# Substitutions in a nanobody against a polyketide cyclase

The target was a polyketide cyclase from Pseudomonadota.

Target sequence: MPAHVAFAAMLIRRPVAEVFAAFTDPAITARFWFSDGSAALREPGQRAHWRWSWYGFESPVEVLEITPPTSLKLRWGAGDDAGIVSWRFTPRGDDAAFVEIEHAGFQGDADAVIRQLRDSTEGSAFVLAGAKAWLEQGVQLNLVPDRHPDAHVEVG

Starting nanobody, numbered sequentially along the chain: QVQLQESGGGLVQAGGSLRLSCAKSGRGSMTGVAGWFRQAPGKEREFVAAISLDFGLTNYADSVKGRFTILRDKGMNTAYLQMNSLEPEDTAVYYCAASERIFGKLEGYDFWGQGTQVTVSS

Predicted starting complex, target first:
Amino acid sequence: MPAHVAFAAMLIRRPVAEVFAAFTDPAITARFWFSDGSAALREPGQRAHWRWSWYGFESPVEVLEITPPTSLKLRWGAGDDAGIVSWRFTPRGDDAAFVEIEHAGFQGDADAVIRQLRDSTEGSAFVLAGAKAWLEQGVQLNLVPDRHPDAHVEVG
Amino acid sequence: QVQLQESGGGLVQAGGSLRLSCAKSGRGSMTGVAGWFRQAPGKEREFVAAISLDFGLTNYADSVKGRFTILRDKGMNTAYLQMNSLEPEDTAVYYCAASERIFGKLEGYDFWGQGTQVTVSS
């Protein structure tokens, strides 16, 4: 039974299918989360690669479960100790969705787990806020790259 | 105070493999970012690979992609560099580095090991 789960949630005032697509179509997700993704997420077993190019990092992801437009579950990271990230999208009428993100599978001692929980919760909240701004208002806030401006790599 | 200790260096023939280890001294898991750099005689220190220990995200220099893999143990006390298909051009002193930040930058590593020699013979 996992002891530690990072959690964030947000109401996004757009139809559930549009909100779901924002997290599965990298052309949309790149407006508020990563810099680029290699493929749209469509079916279990599918693999993709995400990059945060301003930080110089990337990760494989693997779709574990996907039920459009209501849920998505991914293995995030490489190796057997990769994290598990889950989305649930609950329609709220015809024009809004309540989005819940959970991130589990943190490693290390208690202090390392607390650090990872804190950082993942903060990051998930910024991702949801950025998604809300983009989907509702068409505004790209750049919350993810601006959180750690001193961690940017030089663009060559 | 964090101290880093590299091990696993040595002499190997071209095409061979080595695994370098970087262990953190003191209490607690290694967190933040761990990286490997190398310096050949007469050359500038160059980046090899990094891992965000908190998220498992990785970055590799183009010269080592597909041949080297950076890893962490489940206890997060040690970072590893698995080096396969070694070439004479990989000969260098390899340094482990770490930062407490979630993501690293070119100048951002706060702690460095003493280095371990890797020599790849033809």
């Amino acid at each position: 039974m996992p002891a530690h789960v990072a959690f964030a949630a947000m109401l996004i005032r757009r139809p559930v299918a549009e909100v779901f697509a924002a997290f599965t179509d990298p052309a949309i997700t790149a407006r508020f989360w990563f810099s680029d993704g290699s493929a749209a997420l469509r079916e279990p077993g599918q693999r993709a690669h995400w990059r945060w190019s301003w930080y110089g990092f990337e990760s494989p992801v693997e779709v574990l479960e996907i039920t459009p437009p209501t849920s998505l579950k991914l293995r995030w990271g490489a190796g057997d100790d990769a994290g598990i990230v889950s989305w649930r999208f609950t329609p709220r009428g015809d024009d809004a969705a309540f989005v819940e993100i959970e991130h589990a599978g943190f490693q290390g001692d208690a202090d390392a787990v607390i650090r990872q929980l804190r950082d993942s919760t903060e990051g998930s909240a910024f991702v949801l806020a950025g998604a809300k701004a983009w989907l509702e208002q068409g505004v790209q806030l750049n919350l993810v790259p601006d959180r750690h401006p001193d961690a940017h790599v030089e663009v060559g | 105070q964090v101290q880093l200790q590299e091990s696993g260096g040595g002499l190997v023939q071209a095409g061979g493999s080595l695994r370098l280890s970087c262990a953190k001294s003191g209490r607690g898991s290694m967190t933040g970012v761990a990286g490997w750099f190398r310096q050949a005689p007469g050359k500038e220190r160059e980046f090899v690979a990094a891992i965000s220990l908190d998220f498992g995200l990785t970055n590799y220099a183009d010269s080592v992609k597909g041949r080297f893999t950076i890893l962490r143990d489940k206890g997060m006390n040690t970072a590893y560099l698995q080096m396969n298909s070694l070439e004479p051009e990989d000969t260098a002193v390899y340094y482990c580095a770490a930062s407490e930040r979630i993501f690293g930058k070119l100048e951002g590593y706060d702690f460095w090991g003493q280095g371990t020699q890797v020599t790849v013979s033809s």

All structures and binding outcomes here came from computation, and none from experiment.

## D to N at position 54, G to V at position 104

Binder D54, in CDR2, lay against target Q116 and formed a salt bridge with R115, but sat near the like charge of D119. Binder G104, in CDR3, grazed target F57 and A151. With both replaced, predicted affinity was far higher, and this mutant became the parent sequence.

N54 gave up the salt bridge and hydrogen-bonded to target D119, while V104 only brushed A151. Relief of charge repulsion or a stiffer CDR3 might have helped, but the pair alone could not assign credit.

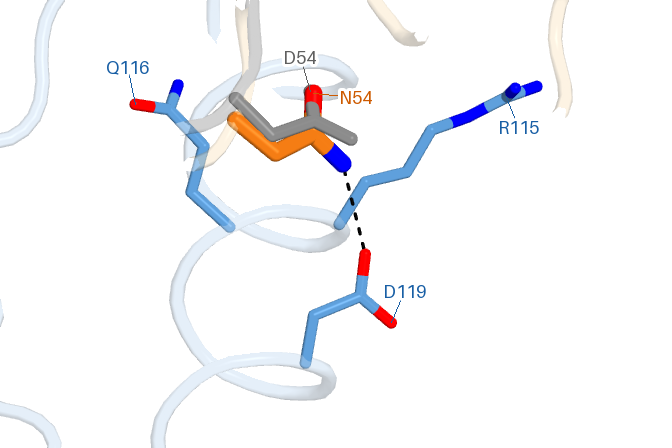
D to N at position 54 near target R115, Q116 and D119, with the old side chain gray, the new one orange and target residues blue. Only one of the repeated predictions is pictured each time, with dashes for its possible hydrogen bonds; the text goes by what most predictions agree on, which may be fewer bonds.

## I to F at position 102

Binder I102, in CDR3, rested against target D119 and H148. Computed binding went down with phenylalanine, which was not kept. The ring touched target R115 and D119 instead, and binder T31 lost R115. In this CDR3, the larger group apparently settled in a less suitable, charged spot.

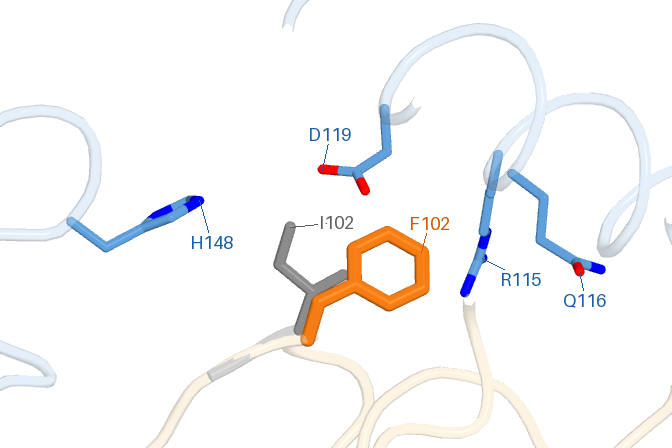
I to F at position 102, with target R115, Q116, D119 and H148.

## F to Q at position 55

Binder F55, in CDR2, leaned on target D119 and S120, and its backbone hydrogen-bonded to W76. The substitution brought a predicted loss and was dropped. Q55 kept only the backbone bond, suggesting that a flexible amide could not replace the ring's broad packing surface.

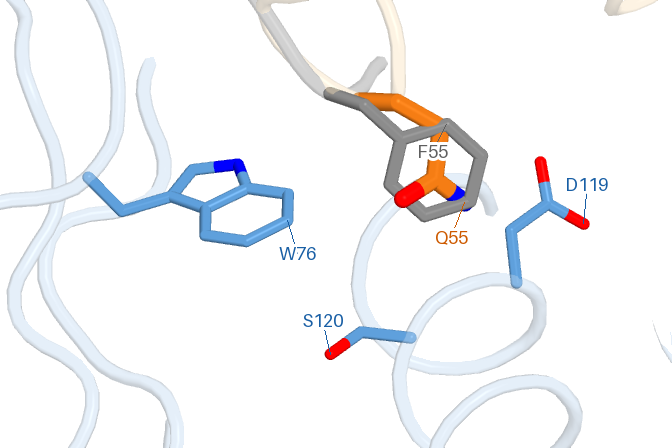
F to Q at position 55, with target W76, D119 and S120.

## L to N at position 53

Binder L53, in CDR2, made only glancing contact with target Q116. The mutant was far less likely to bind, by the model, and was discarded.

N53 touched Q116 just as lightly, but binder S29 lost its hydrogen bonds to target D109, and binder F55 left target D119. Leucine may have supported the nanobody's own loops in a way that a polar residue could not.

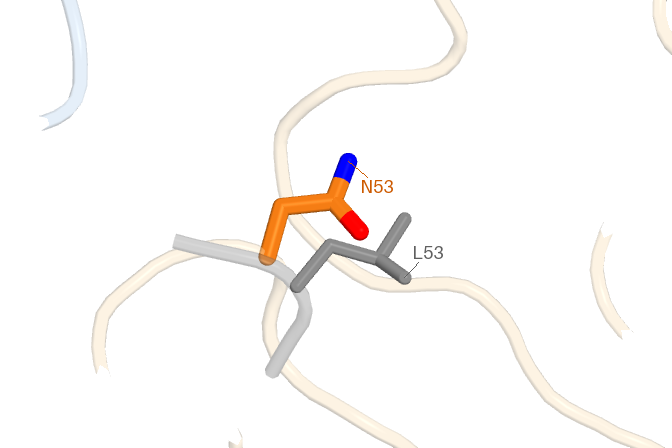
L to N at position 53, with no target residue near enough to draw.

## I to V at position 51, L to Y at position 57

In CDR2, binder I51 skimmed target F57 and A78, while binder L57 nestled against target W52, F57, E58 and W76. The double mutant was far inferior by the score, so the parent sequence stayed.

V51 still grazed target F57. Y57 kept the three aromatic partners but lost E58, and binder S52 came away from target F57. Tyrosine may have crowded this patch, though either substitution could have contributed.

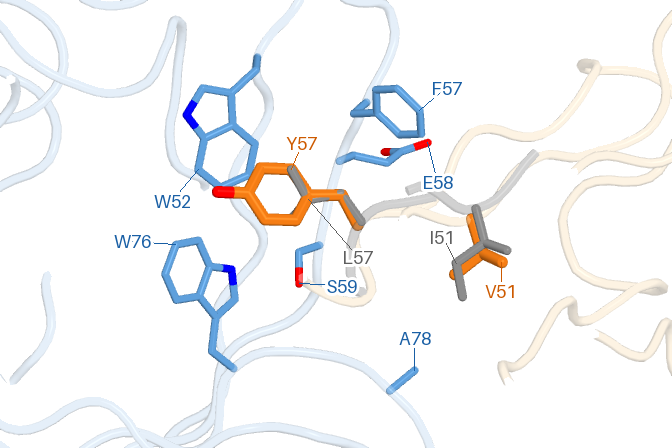
I to V at position 51 and L to Y at position 57, with target W52, F57, E58, S59, W76 and A78.

## T to D at position 58

Binder T58, in CDR2, shared a backbone-to-backbone hydrogen bond with target E58. Predicted affinity was lower with aspartate, and threonine was retained. The bond survived, so contacts did not explain the loss. Aspartate's poor fit to extended backbones, or its charge near target E58, might have been responsible.

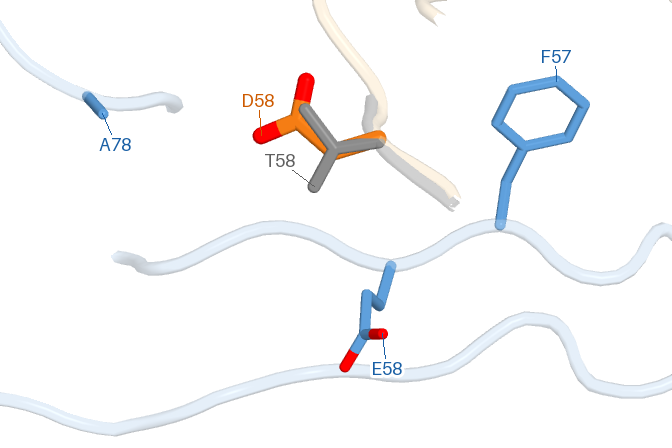
T to D at position 58, with target F57, E58 and A78.

## F to T at position 103

Binder F103, in CDR3, sat against the rings of target Y55, F57 and H148. Threonine produced a predicted loss and was not carried forward. It scarcely reached target F57. Binder I102 and V104 moved onto that residue, but in this parent sequence they apparently did not make up for the missing ring.

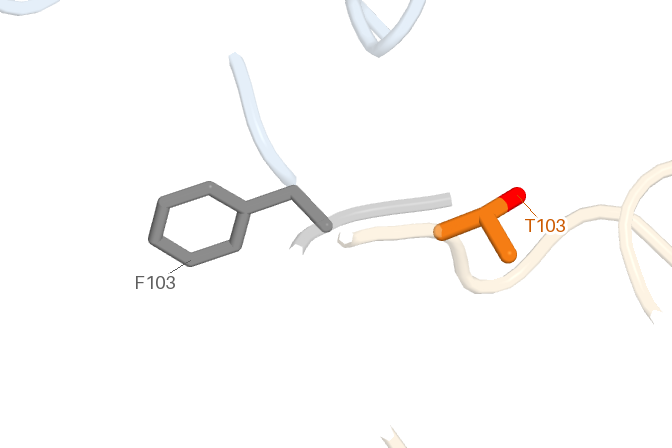
F to T at position 103, with the old binder overlaid on the new pose and no target residue close enough to draw.

## I to T at position 51

Binder I51 had only marginal contact with target F57 and A78. Computed binding was essentially unchanged, and the parent sequence stood. T51 still brushed target F57, suggesting that this peripheral position tolerated a smaller, more polar side chain.

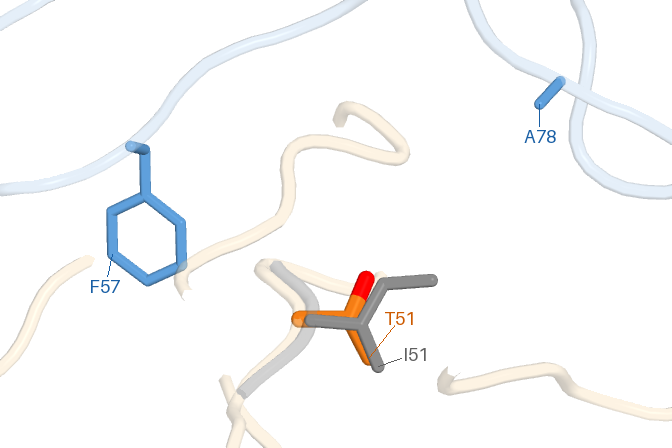
I to T at position 51, with target F57 and A78.

## N to G at position 59

Binder N59, in CDR2, lay on target G56 and F57 and hydrogen-bonded to the G56 backbone. The mutant was more likely to bind, by the model, and became the parent sequence.

G59 hardly touched either residue, so the contacts offered no explanation. Removing the side chain may have eased crowding around target F57, or spared the cost of stripping water from an amide.

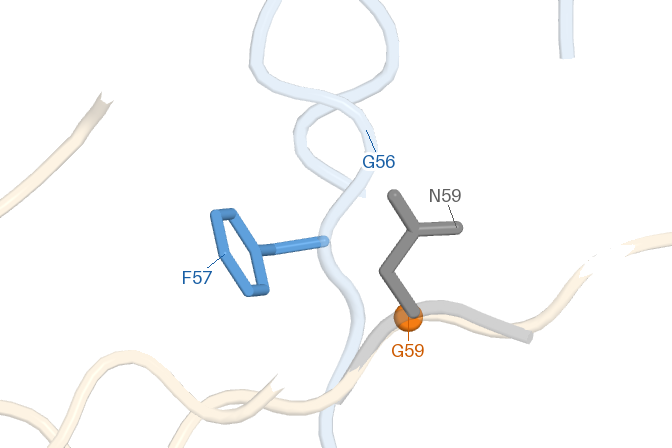
N to G at position 59, with target G56 and F57.

## S to I at position 29, T to V at position 58

Binder S29, in CDR1, hydrogen-bonded to target D109, and binder T58 paired with the backbone of target E58. Together the substitutions lowered predicted affinity, and neither was kept.

V58 preserved the backbone pairing, whereas I29 lost the hydrogen bonds and merely grazed target D109 and A112. Losing serine's hydroxyl was a plausible cause, but its effect was not isolated.

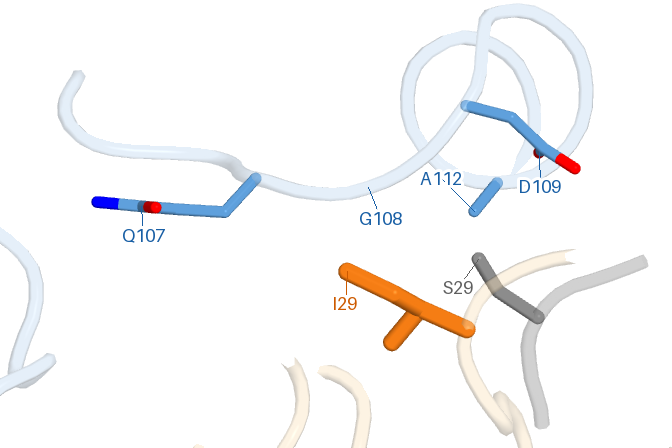
S to I at position 29, with target Q107, G108, D109 and A112.

## T to I at position 31

Binder T31, in CDR1, rested on the target helix at A112 and R115. Computed binding fell, and the mutant was set aside.

I31 barely reached R115, and binder M30 took over both contacts. Hydrogen bonds from binder S29 to target D109 and from binder F55 to target W76 disappeared. The bulkier side chain probably displaced the loop.

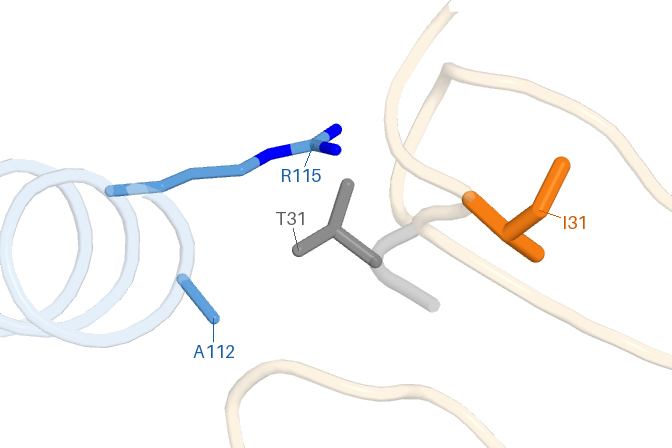
T to I at position 31, with target A112 and R115.

## L to Y at position 57

Binder L57 now lay against target W52, F57 and W76. This single mutant was inferior by the score, and leucine stayed.

Y57 touched target F57 and S59 but neither tryptophan, and binder F55 lost its bond to target W76. Both mutants carrying Y57 also pulled binder S52 off target F57, consistent with a site better shaped for leucine.

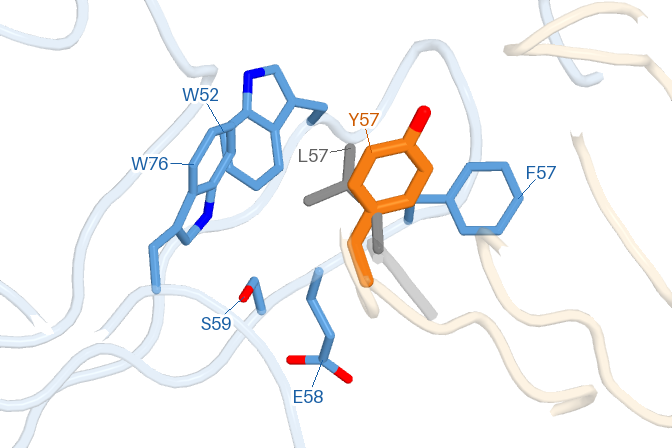
L to Y at position 57, with target W52, F57, E58, S59 and W76.

## N to D at position 54

Binder N54 touched target Q116 and hydrogen-bonded to D119. Restoring aspartate left predicted affinity about level, and N54 remained.

D54 regained both the salt bridge to target R115 and the like-charge approach to D119, which may have cancelled out. This pointed to V104 as the likelier source of the first mutant's gain, although G59 had since entered the sequence.

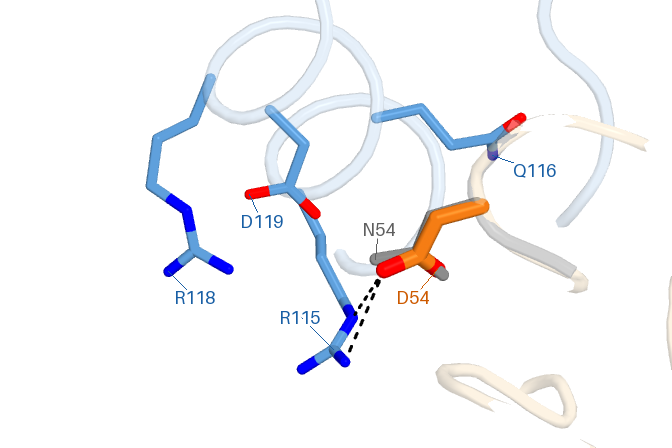
N to D at position 54, with target R115, Q116, R118 and D119.

## T to W at position 58

Binder T58 still formed its backbone bond with target E58. With tryptophan, the nanobody was less likely to bind, by the model, and the substitution was dropped.

W58 kept the bond and added packing on target P60 and A78, so more contact did not ensure a better result. As with aspartate, the loss may have reflected threonine's better fit to an extended backbone.

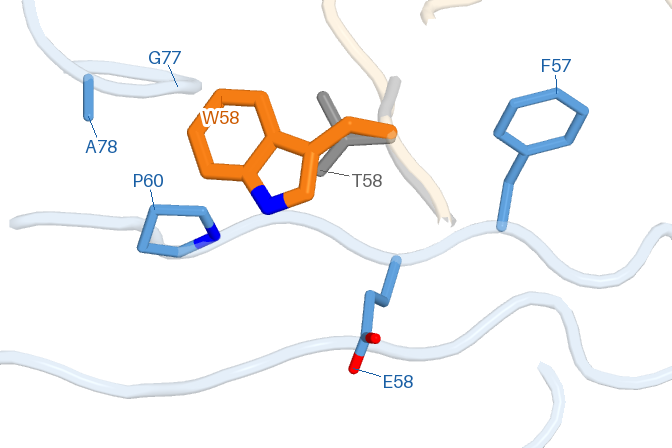
T to W at position 58, with target F57, E58, P60, G77 and A78.

## F to T at position 103, with G59 present

Binder F103 still lay against target Y55, F57 and H148. The substitution gave a predicted gain and entered the parent sequence.

T103 only skimmed target F57 and A151, while binder I102 shifted from target D119 onto F57. A similar shift had accompanied the earlier loss, so contacts did not explain the reversal. The two backgrounds differed only at binder position 59, and G59 may have let the loops settle differently around target F57.

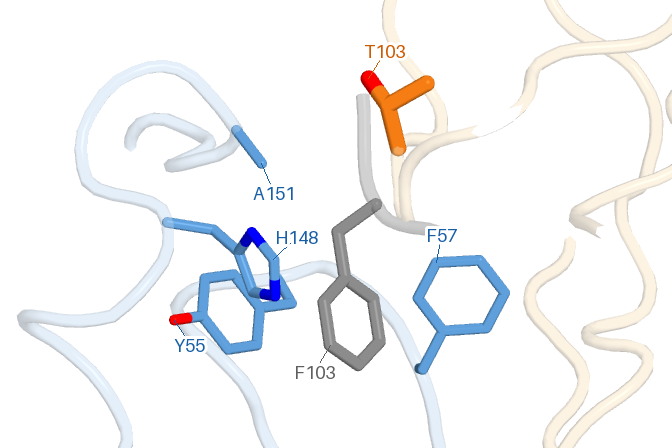
F to T at position 103, with target Y55, F57, H148 and A151.

## I to F at position 102, with G59 and T103 present

Binder I102 now touched target F57 and H148. Computed binding went up, and phenylalanine was kept.

F102 met target Y55, F57 and H148, the former partners of binder F103. Binder S52 returned to target F57, and binder F55 recovered its bond to target W76. The small T103 had probably freed an aromatic site that was occupied when F102 was first tried.

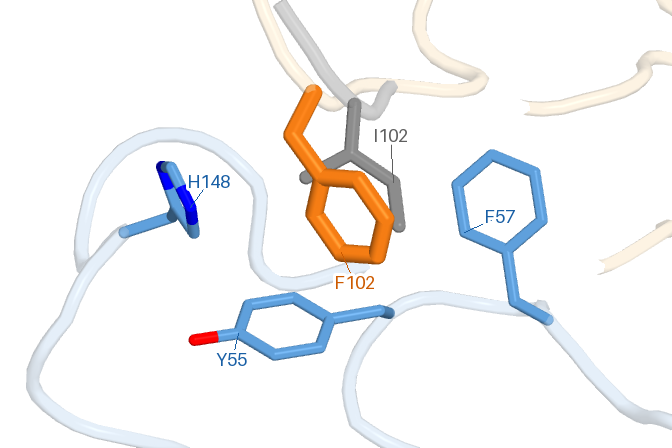
I to F at position 102, with target Y55, F57 and H148.

## The final sequence and what the target favored

The best design carried N54, G59, F102, T103 and V104. It was far superior to the starting nanobody by the score, and its interface was predicted with confidence.

Final sequence: QVQLQESGGGLVQAGGSLRLSCAKSGRGSMTGVAGWFRQAPGKEREFVAAISLNFGLTGYADSVKGRFTILRDKGMNTAYLQMNSLEPEDTAVYYCAASERFTVKLEGYDFWGQGTQVTVSS

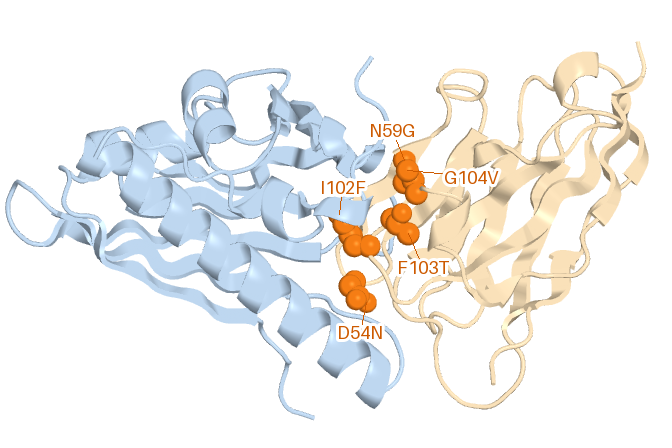
The whole final complex, with the target pale blue, the binder pale orange and side chains differing from the start as orange spheres.

The predictions favored an interface centered on target F57. Binder F102 covered the patch of target Y55, F57 and H148, with the small T103 and V104 following it. One phenylalanine across positions 102 and 103 fared better than two. In CDR2, the model preferred leucine at 57 against target W52, F57 and W76, phenylalanine at 55 against target D119, threonine at 58 beside the target strand, and glycine at 59.

In CDR1, it favored the small, polar S29 and T31 against target D109, A112 and R115. Salt bridges from binder R72 to target D81 and from binder E100 to target R115 were present but untested. Binder position 54 accepted asparagine or aspartate, and position 51 tolerated threonine.

The predictions argued against asparagine at binder position 53, glutamine at 55, tyrosine at 57, aspartate or tryptophan at 58, and isoleucine at 31. They also favored retesting substitutions after other residues had changed, since both T103 and F102 helped only in a later parent sequence.